Substitutions in a minibinder against a Bacteroidota cupin protein

The binder covers a surface where a short helix, a strand and several proline-containing loops meet, a largely nonpolar patch with a few charged side chains. It belongs to the target, a cupin type-2 domain-containing protein from Bacteroidota. The binder is a helical miniprotein of 77 residues.

Target sequence: MVKAGASRFHEHIRLGGLSPVDFKVSTSDTDGALTIGEYTGFDKGGPPLHIHPDQDEVFIVIEGEHLFQVGDLRHRLTAGDTIFIPRNVPHAPAQVSDKSKYLFFFTPASQMEDFFRALGKVKSIGQPSLDQMAGLFVSHGMKIVGPPLTW

Starting binder sequence: MRRRREFSREMFKEMKRQFREARREARESGESGEDLFDYLLALYAIYAWMVGSSYGEESEEMRREEREFLEEIRRAR

All structures and binding effects described here are computed, and none has been measured. Each variant is made from the running best, initially the starting design, and compared with it. Residues belong to the binder unless marked as the target's.

1. The variant has tyrosine in place of Gln18, which touches target Leu130, and lysine in place of Ile46, which sits among target Leu130, Met133, Ala134, Phe137 and Ile144. Predicted binding is far weaker. The model finds no reliable placement for the binder, plausibly because a charge is costly to bury in this nonpolar cluster, though the tyrosine may contribute.

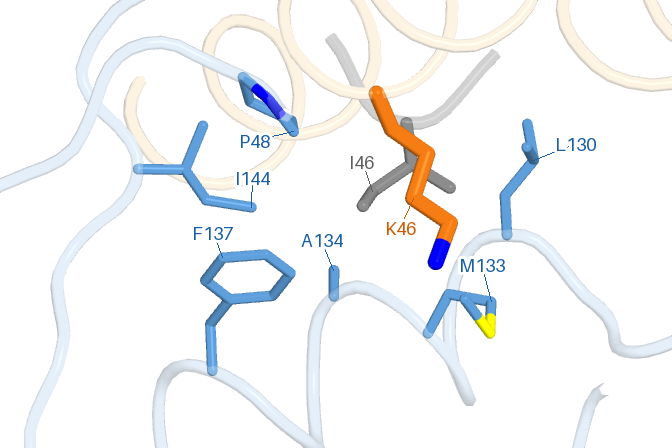
Lysine in place of Ile46, overlaid on the earlier pose near target Leu130, Met133, Phe137 and Ile144, with the old side chain gray, the new one orange and target residues blue. Each close-up shows one of several predicted models, with close polar atoms joined by dashes; some don't hold up in repeat predictions, and the text doesn't count them.

2. Valine goes in place of Gln18, next to target Leu130, and glutamine in place of Ser53, which grazes target Lys44. This variant is less likely to bind, by the model. Neither new side chain holds a contact, so the loss of small peripheral interactions may be the cause.

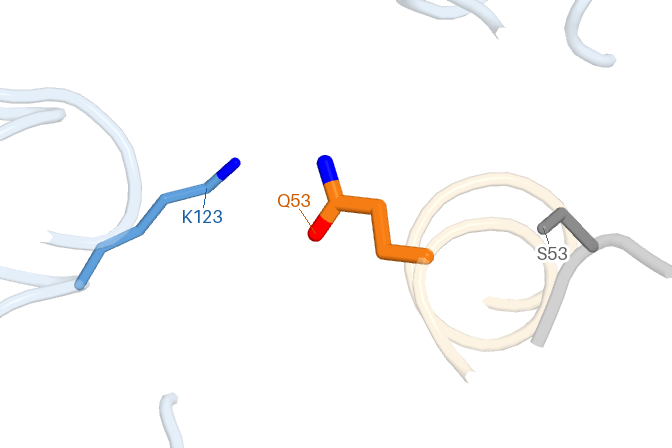
Glutamine in place of Ser53, with target Lys123 and the old binder overlaid on the new pose.

3. Leucine stands in place of Met50, which rests on target Pro128, and phenylalanine in place of Tyr55, which has no lasting target contact. Predicted binding is essentially unchanged, and neither substitution is kept. Leu50 reaches target Met133 as well as Pro128, to no evident benefit, while Phe55 stays unengaged.

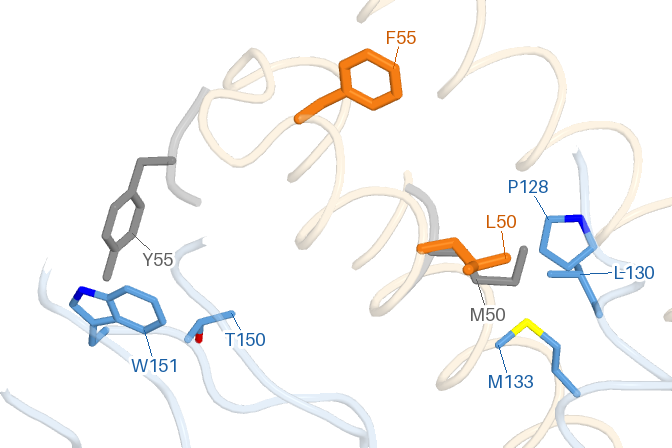
Leucine in place of Met50 and phenylalanine in place of Tyr55, with target Pro128, Leu130, Met133, Thr150 and Trp151.

4. The substitutions are leucine in place of Met15, on the first helix against target Leu130, and serine in place of Ala45, on the second helix against target Pro48. The pair is predicted to improve binding, and this variant becomes the running best. Both contacts persist, and Ser45 also meets target Gly146 and hydrogen-bonds to its backbone, while Ala48 eases off target Pro148. A small hydroxyl probably suits this close approach to the target strand, but its effect cannot be separated from the leucine's.

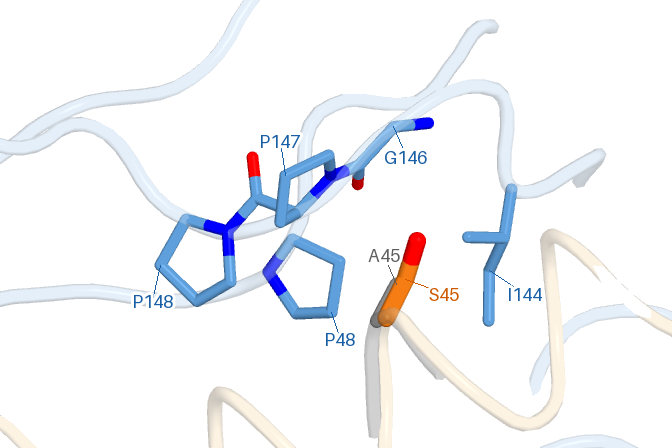
Serine in place of Ala45, with target Pro48, Ile144 and Gly146.

5. This variant carries glutamate in place of Ser29, which makes no stable contact, and phenylalanine in place of Met50, which now only brushes target Pro128, Leu130 and Met133. By the model it is about as likely to bind, so the running best stands. Glu29 remains free, and the ring settles against all three target residues, suggesting that fuller packing here adds little.

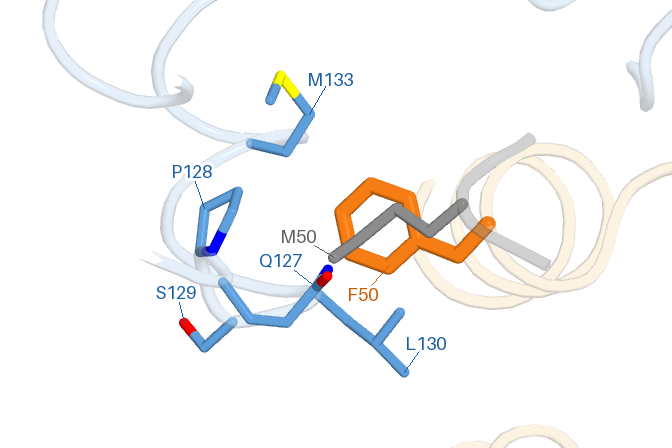
Phenylalanine in place of Met50, with target Pro128, Leu130 and Met133.

6. Tyrosine goes in place of Met11, which lies against target Leu130, and leucine in place of Gln18, which now hydrogen-bonds to the backbone of target Asp131. Predicted binding holds level, and the pair is set aside. Tyr11 contacts target Gln127 and Leu130 and bonds to the backbone of target Pro128, while Glu14 gains a bond to the backbone of target Leu130. Leu18 gives up the glutamine's bond and Ser45 leaves target Pro48, so gains and losses may cancel.

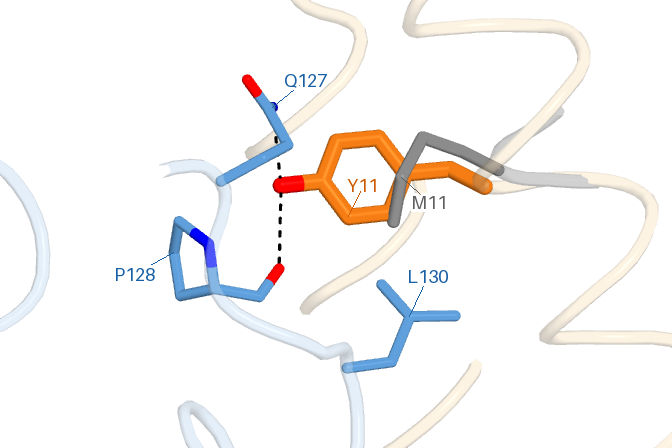
Tyrosine in place of Met11, with target Gln127, Pro128 and Leu130.

7. The variant has methionine in place of Phe7, isoleucine in place of Leu15 and aspartate in place of Leu41. The old residues touch target Gln127, Leu130 and Val145, respectively. Predicted binding is weaker. Met7 and Ile15 keep their partners, but Asp41 hardly reaches target Val145 and Gly146. A short, charged side chain is probably poor cover for a valine, although the other substitutions may matter too.

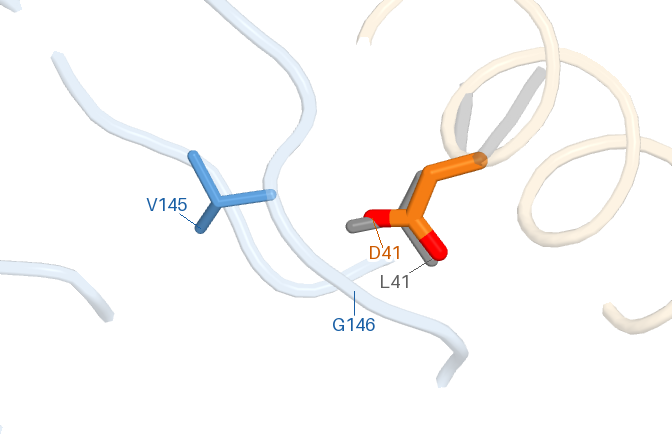
Aspartate in place of Leu41, with target Val145 and Gly146.

8. Arginine goes in place of Glu14, which touches target Leu130; leucine in place of Ala42, which sits against target Ile144; and phenylalanine in place of the lightly engaged Met50. Together they are predicted to impair binding severely. Arg14 hydrogen-bonds to target Gln127, Leu42 adds target Ala134, and Phe50 packs as in variant 5, but the salt bridge from Asp38 to target Lys143 disappears. Since Phe50 is tolerated in variant 5, the likelier causes are extra bulk at position 42 or the charge reversal at 14.

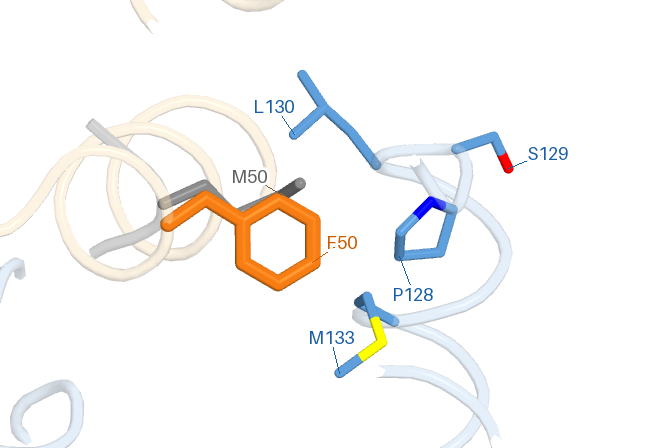
Phenylalanine in place of Met50, with target Pro128, Ser129, Leu130 and Met133.

9. Tyrosine stands in place of Phe7, which leans on target Gln127, and arginine in place of Glu10, which has no regular target partner. Predicted binding stays much the same, and neither is carried forward. Tyr7 releases target Gln127 as Arg10 forms a hydrogen bond to it, perhaps an even trade at the rim.

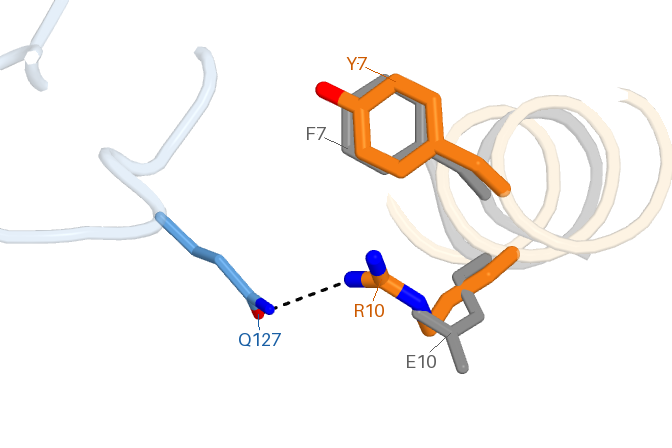
Arginine in place of Glu10 and tyrosine in place of Phe7, with target Gln127.

10. The substitutions are aspartate in place of the unengaged Glu10, isoleucine in place of Ala42, beside target Ile144, and glutamate in place of Ser45, which touches target Pro48 and bonds to target Gly146. The variant is far less likely to bind, by the model. Asp10 stays free, Ile42 keeps its partner, and Glu45 lies against target Ile144, Gly146 and Pro147 without the serine's hydrogen bond. The Asp38 salt bridge and the packing of Leu41 and Tyr44 are lost despite gains elsewhere, suggesting that larger side chains displace the helix along the target strand.

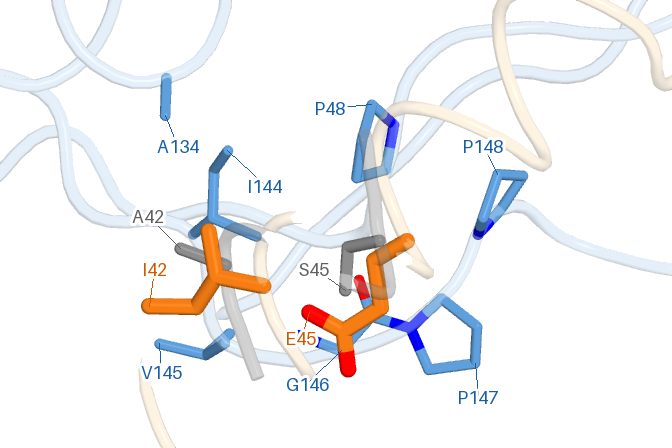
Glutamate in place of Ser45 and isoleucine in place of Ala42, with target Pro48, Ile144, Gly146 and Pro147.

11. This variant has valine in place of Leu41, histidine in place of Tyr44 and phenylalanine in place of Trp49. Leu41 covers target Val145, and Tyr44 covers target Pro147. Trp49 bonds to the backbone of target Gly46 and lies among target Pro47, Pro48, Leu119, Met133, Phe137 and Pro148. The set is predicted to impair binding. Phe49 stays in the pocket but lacks the indole NH for that bond and no longer reaches target Leu119 or Met133. Val41 and His44 also lose their hold, so the cost may be shared.

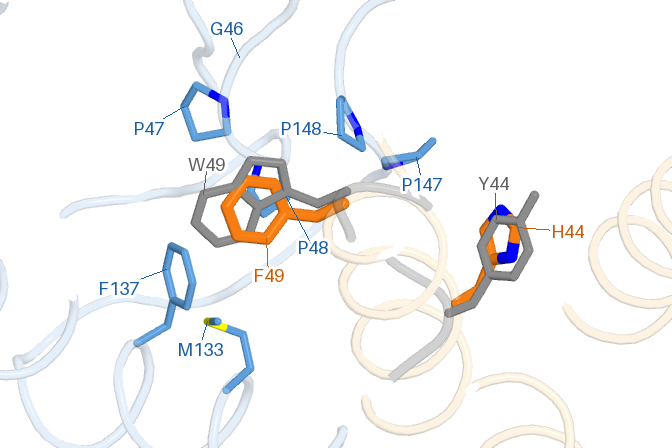
Phenylalanine in place of Trp49 and histidine in place of Tyr44, with target Gly46, Pro48, Phe137 and Pro147.

12. Leucine goes in place of Gln18, which bonds to target Asp131; of Ala48, which skims target Pro147 and Pro148; and of Glu65, unengaged on the third helix. There is no clear change in predicted binding, and the running best stays. Leu18 touches target Leu130 and Asp131, Leu48 reaches target Pro148, and Leu65 finds no partner. Losses nearby, including the hydrogen bond from Tyr39 to target Asp131, may offset the added packing.

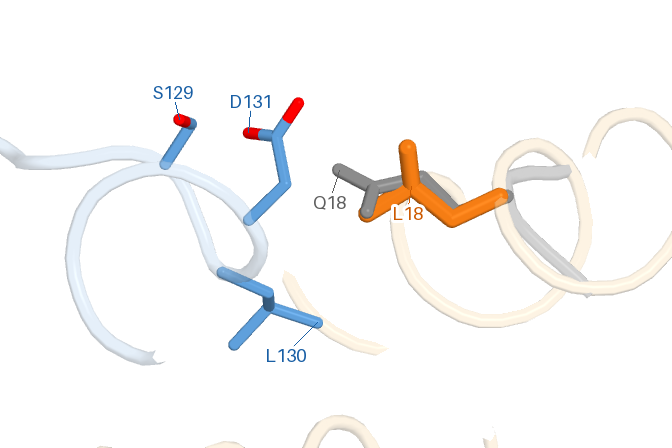
Leucine in place of Gln18, with target Ser129, Leu130 and Asp131.

13. Tryptophan stands in place of Asp38, the salt-bridge partner of target Lys143, and isoleucine in place of Ser45, which meets target Pro48 and Gly146. Predicted binding is much weaker. No dependable complex emerges, so new contacts cannot be read. Neither side chain can make its predecessor's polar interaction, and a branched residue at 45 may also crowd the target backbone.

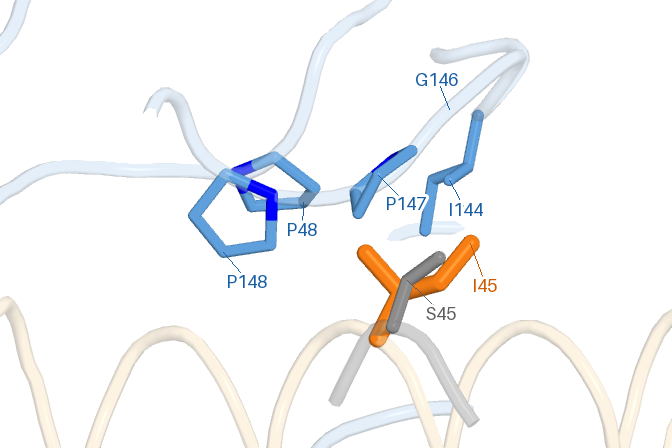
Isoleucine in place of Ser45, with target Pro48, Ile144 and Gly146.

14. Phenylalanine goes in place of both Met11 and Leu15, each touching target Leu130, and threonine in place of Ile46, within the target's nonpolar cluster. By the model, the result is less likely to bind. Both rings keep target Leu130, and Phe11 adds target Ile125. Thr46 loses target Ala134, Phe137 and Ile144, and Trp49 loses its hydrogen bond. The smaller, more polar threonine probably underfills the site, though it is not tested alone.

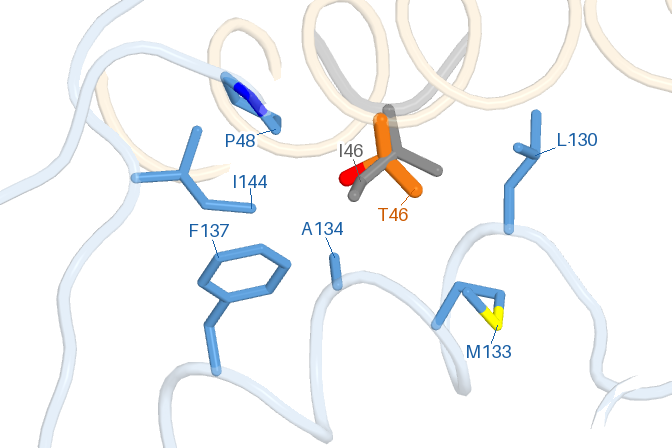
Threonine in place of Ile46, with target Leu130, Met133, Ala134, Phe137 and Ile144.

15. The variant carries tryptophan in place of Gln18, which bonds to target Asp131; isoleucine in place of Trp49, in the target's proline-lined pocket; and serine in place of Met50, loosely beside target Pro128, Leu130 and Met133. These are predicted to impair binding greatly. The binder's position becomes uncertain. Loss of the indole is a likely cause, in line with variant 11, but the other substitutions cannot be excluded.

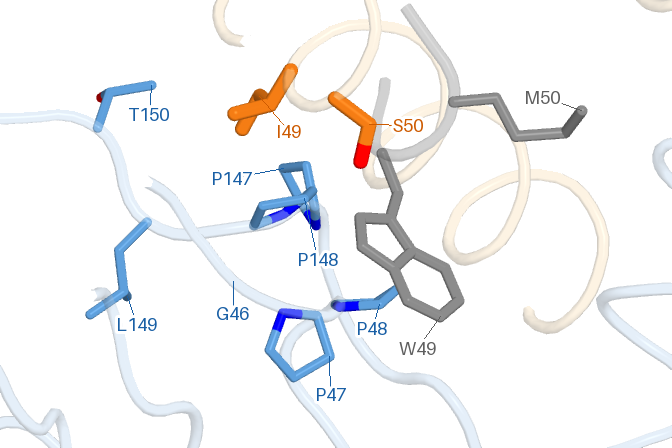
Isoleucine in place of Trp49 and serine in place of Met50, overlaid on the earlier pose with target Gly46, Pro47, Pro48 and Pro148.

16. Tryptophan goes in place of Asp38, paired with target Lys143, and leucine in place of Ile46, which spans the target's helix and its Ile144. Predicted binding is far weaker. The model cannot settle on a bound arrangement. Trp38 is shared with variant 13, which casts suspicion on replacing the aspartate, yet leucine's different branching may also fit poorly.

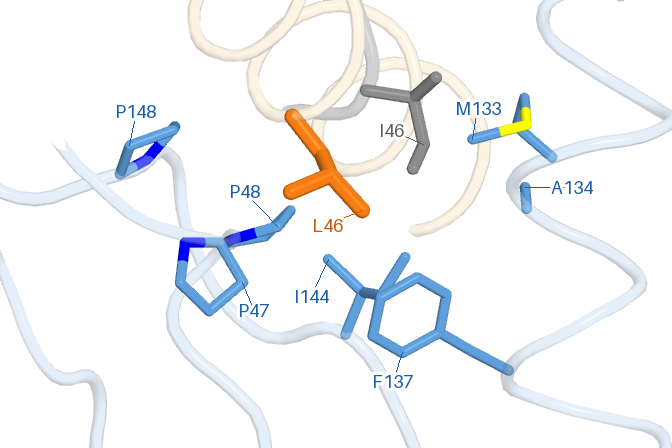
Leucine in place of Ile46, overlaid on the earlier pose with target Met133, Ala134, Phe137 and Ile144.

17. The substitutions are tyrosine in place of Met11, against target Leu130; methionine in place of Ala48, just within reach of target Pro147 and Pro148; and valine in place of Ala76, unengaged on the third helix. The variant is more likely to bind, by the model, and becomes the running best. Tyr11 and Glu14 bond to the backbones of target Pro128 and Leu130, respectively, and Met50 closes on target Met133. Met48 takes over target Pro147 from Tyr44, while Val76 stays free. The bonds and packing may work together, but variant 6 forms the same bonds without a net gain, so no single substitution earns the credit.

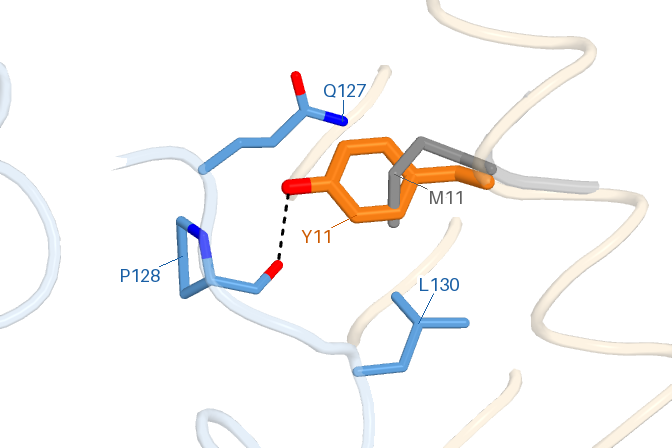
Tyrosine in place of Met11, with target Gln127, Pro128 and Leu130.

18. Leucine stands in place of Gln18, now only grazing target Asp131, and proline in place of Gly56, which has no lasting contact. Predicted binding is about the same, and neither is kept. Leu18 brushes target Leu130 and Asp131 and Pro56 remains unengaged, so both probably matter little to the interface.

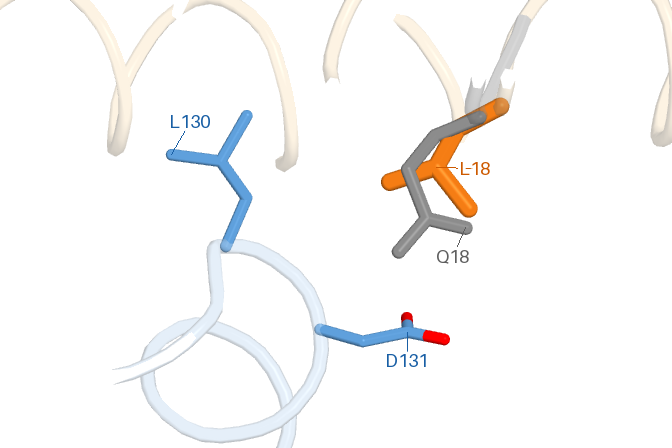
Leucine in place of Gln18, with target Leu130 and Asp131.

The best design overall is variant 17. It has tyrosine in place of Met11, leucine in place of Met15, serine in place of Ala45, methionine in place of Ala48 and valine in place of Ala76. Its predicted binding is far stronger than the starting design's, and its interface is modelled with confidence.

Final binder sequence: MRRRREFSREYFKELKRQFREARREARESGESGEDLFDYLLALYSIYMWMVGSSYGEESEEMRREEREFLEEIRRVR

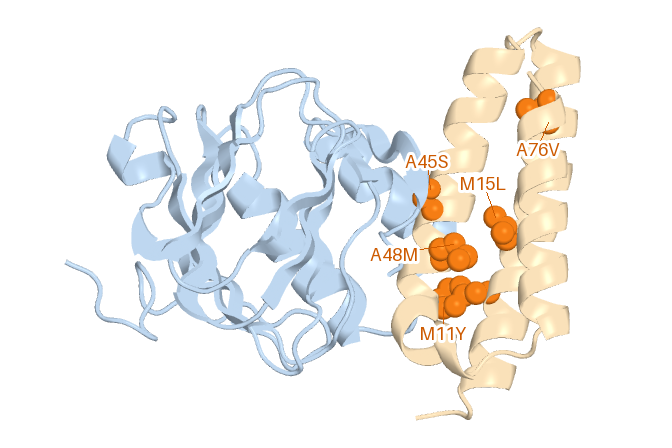
The whole final complex, with the target pale blue, the binder pale orange and side chains that differ from the start as orange spheres.

The predictions favor an interface carried by the binder's second helix. At its center are isoleucine at 46, filling the cluster around target Met133, Phe137 and Ile144, and tryptophan at 49, lying among the target's prolines and bonding to its Gly46 backbone. Along the target strand they favor aspartate at 38 for target Lys143, leucine at 41 over target Val145, and small residues at 42 and 45, where Ser45 can bond to target Gly146.

Around this core, the favored design encloses target Leu130 with Tyr11, Glu14, Leu15, Leu43 and Tyr47, bonds to the neighboring target backbone, and covers target Pro147 with Met48. Position 50 accepts methionine, leucine or phenylalanine, and position 18 accepts leucine. Because every variant combines substitutions, these preferences are inferences. On that basis, the predictions argue against bulk at 42 or 45, charged or polar residues at 41 or 46, a smaller side chain at 49, and trading the salt bridge at 38 for a large aromatic.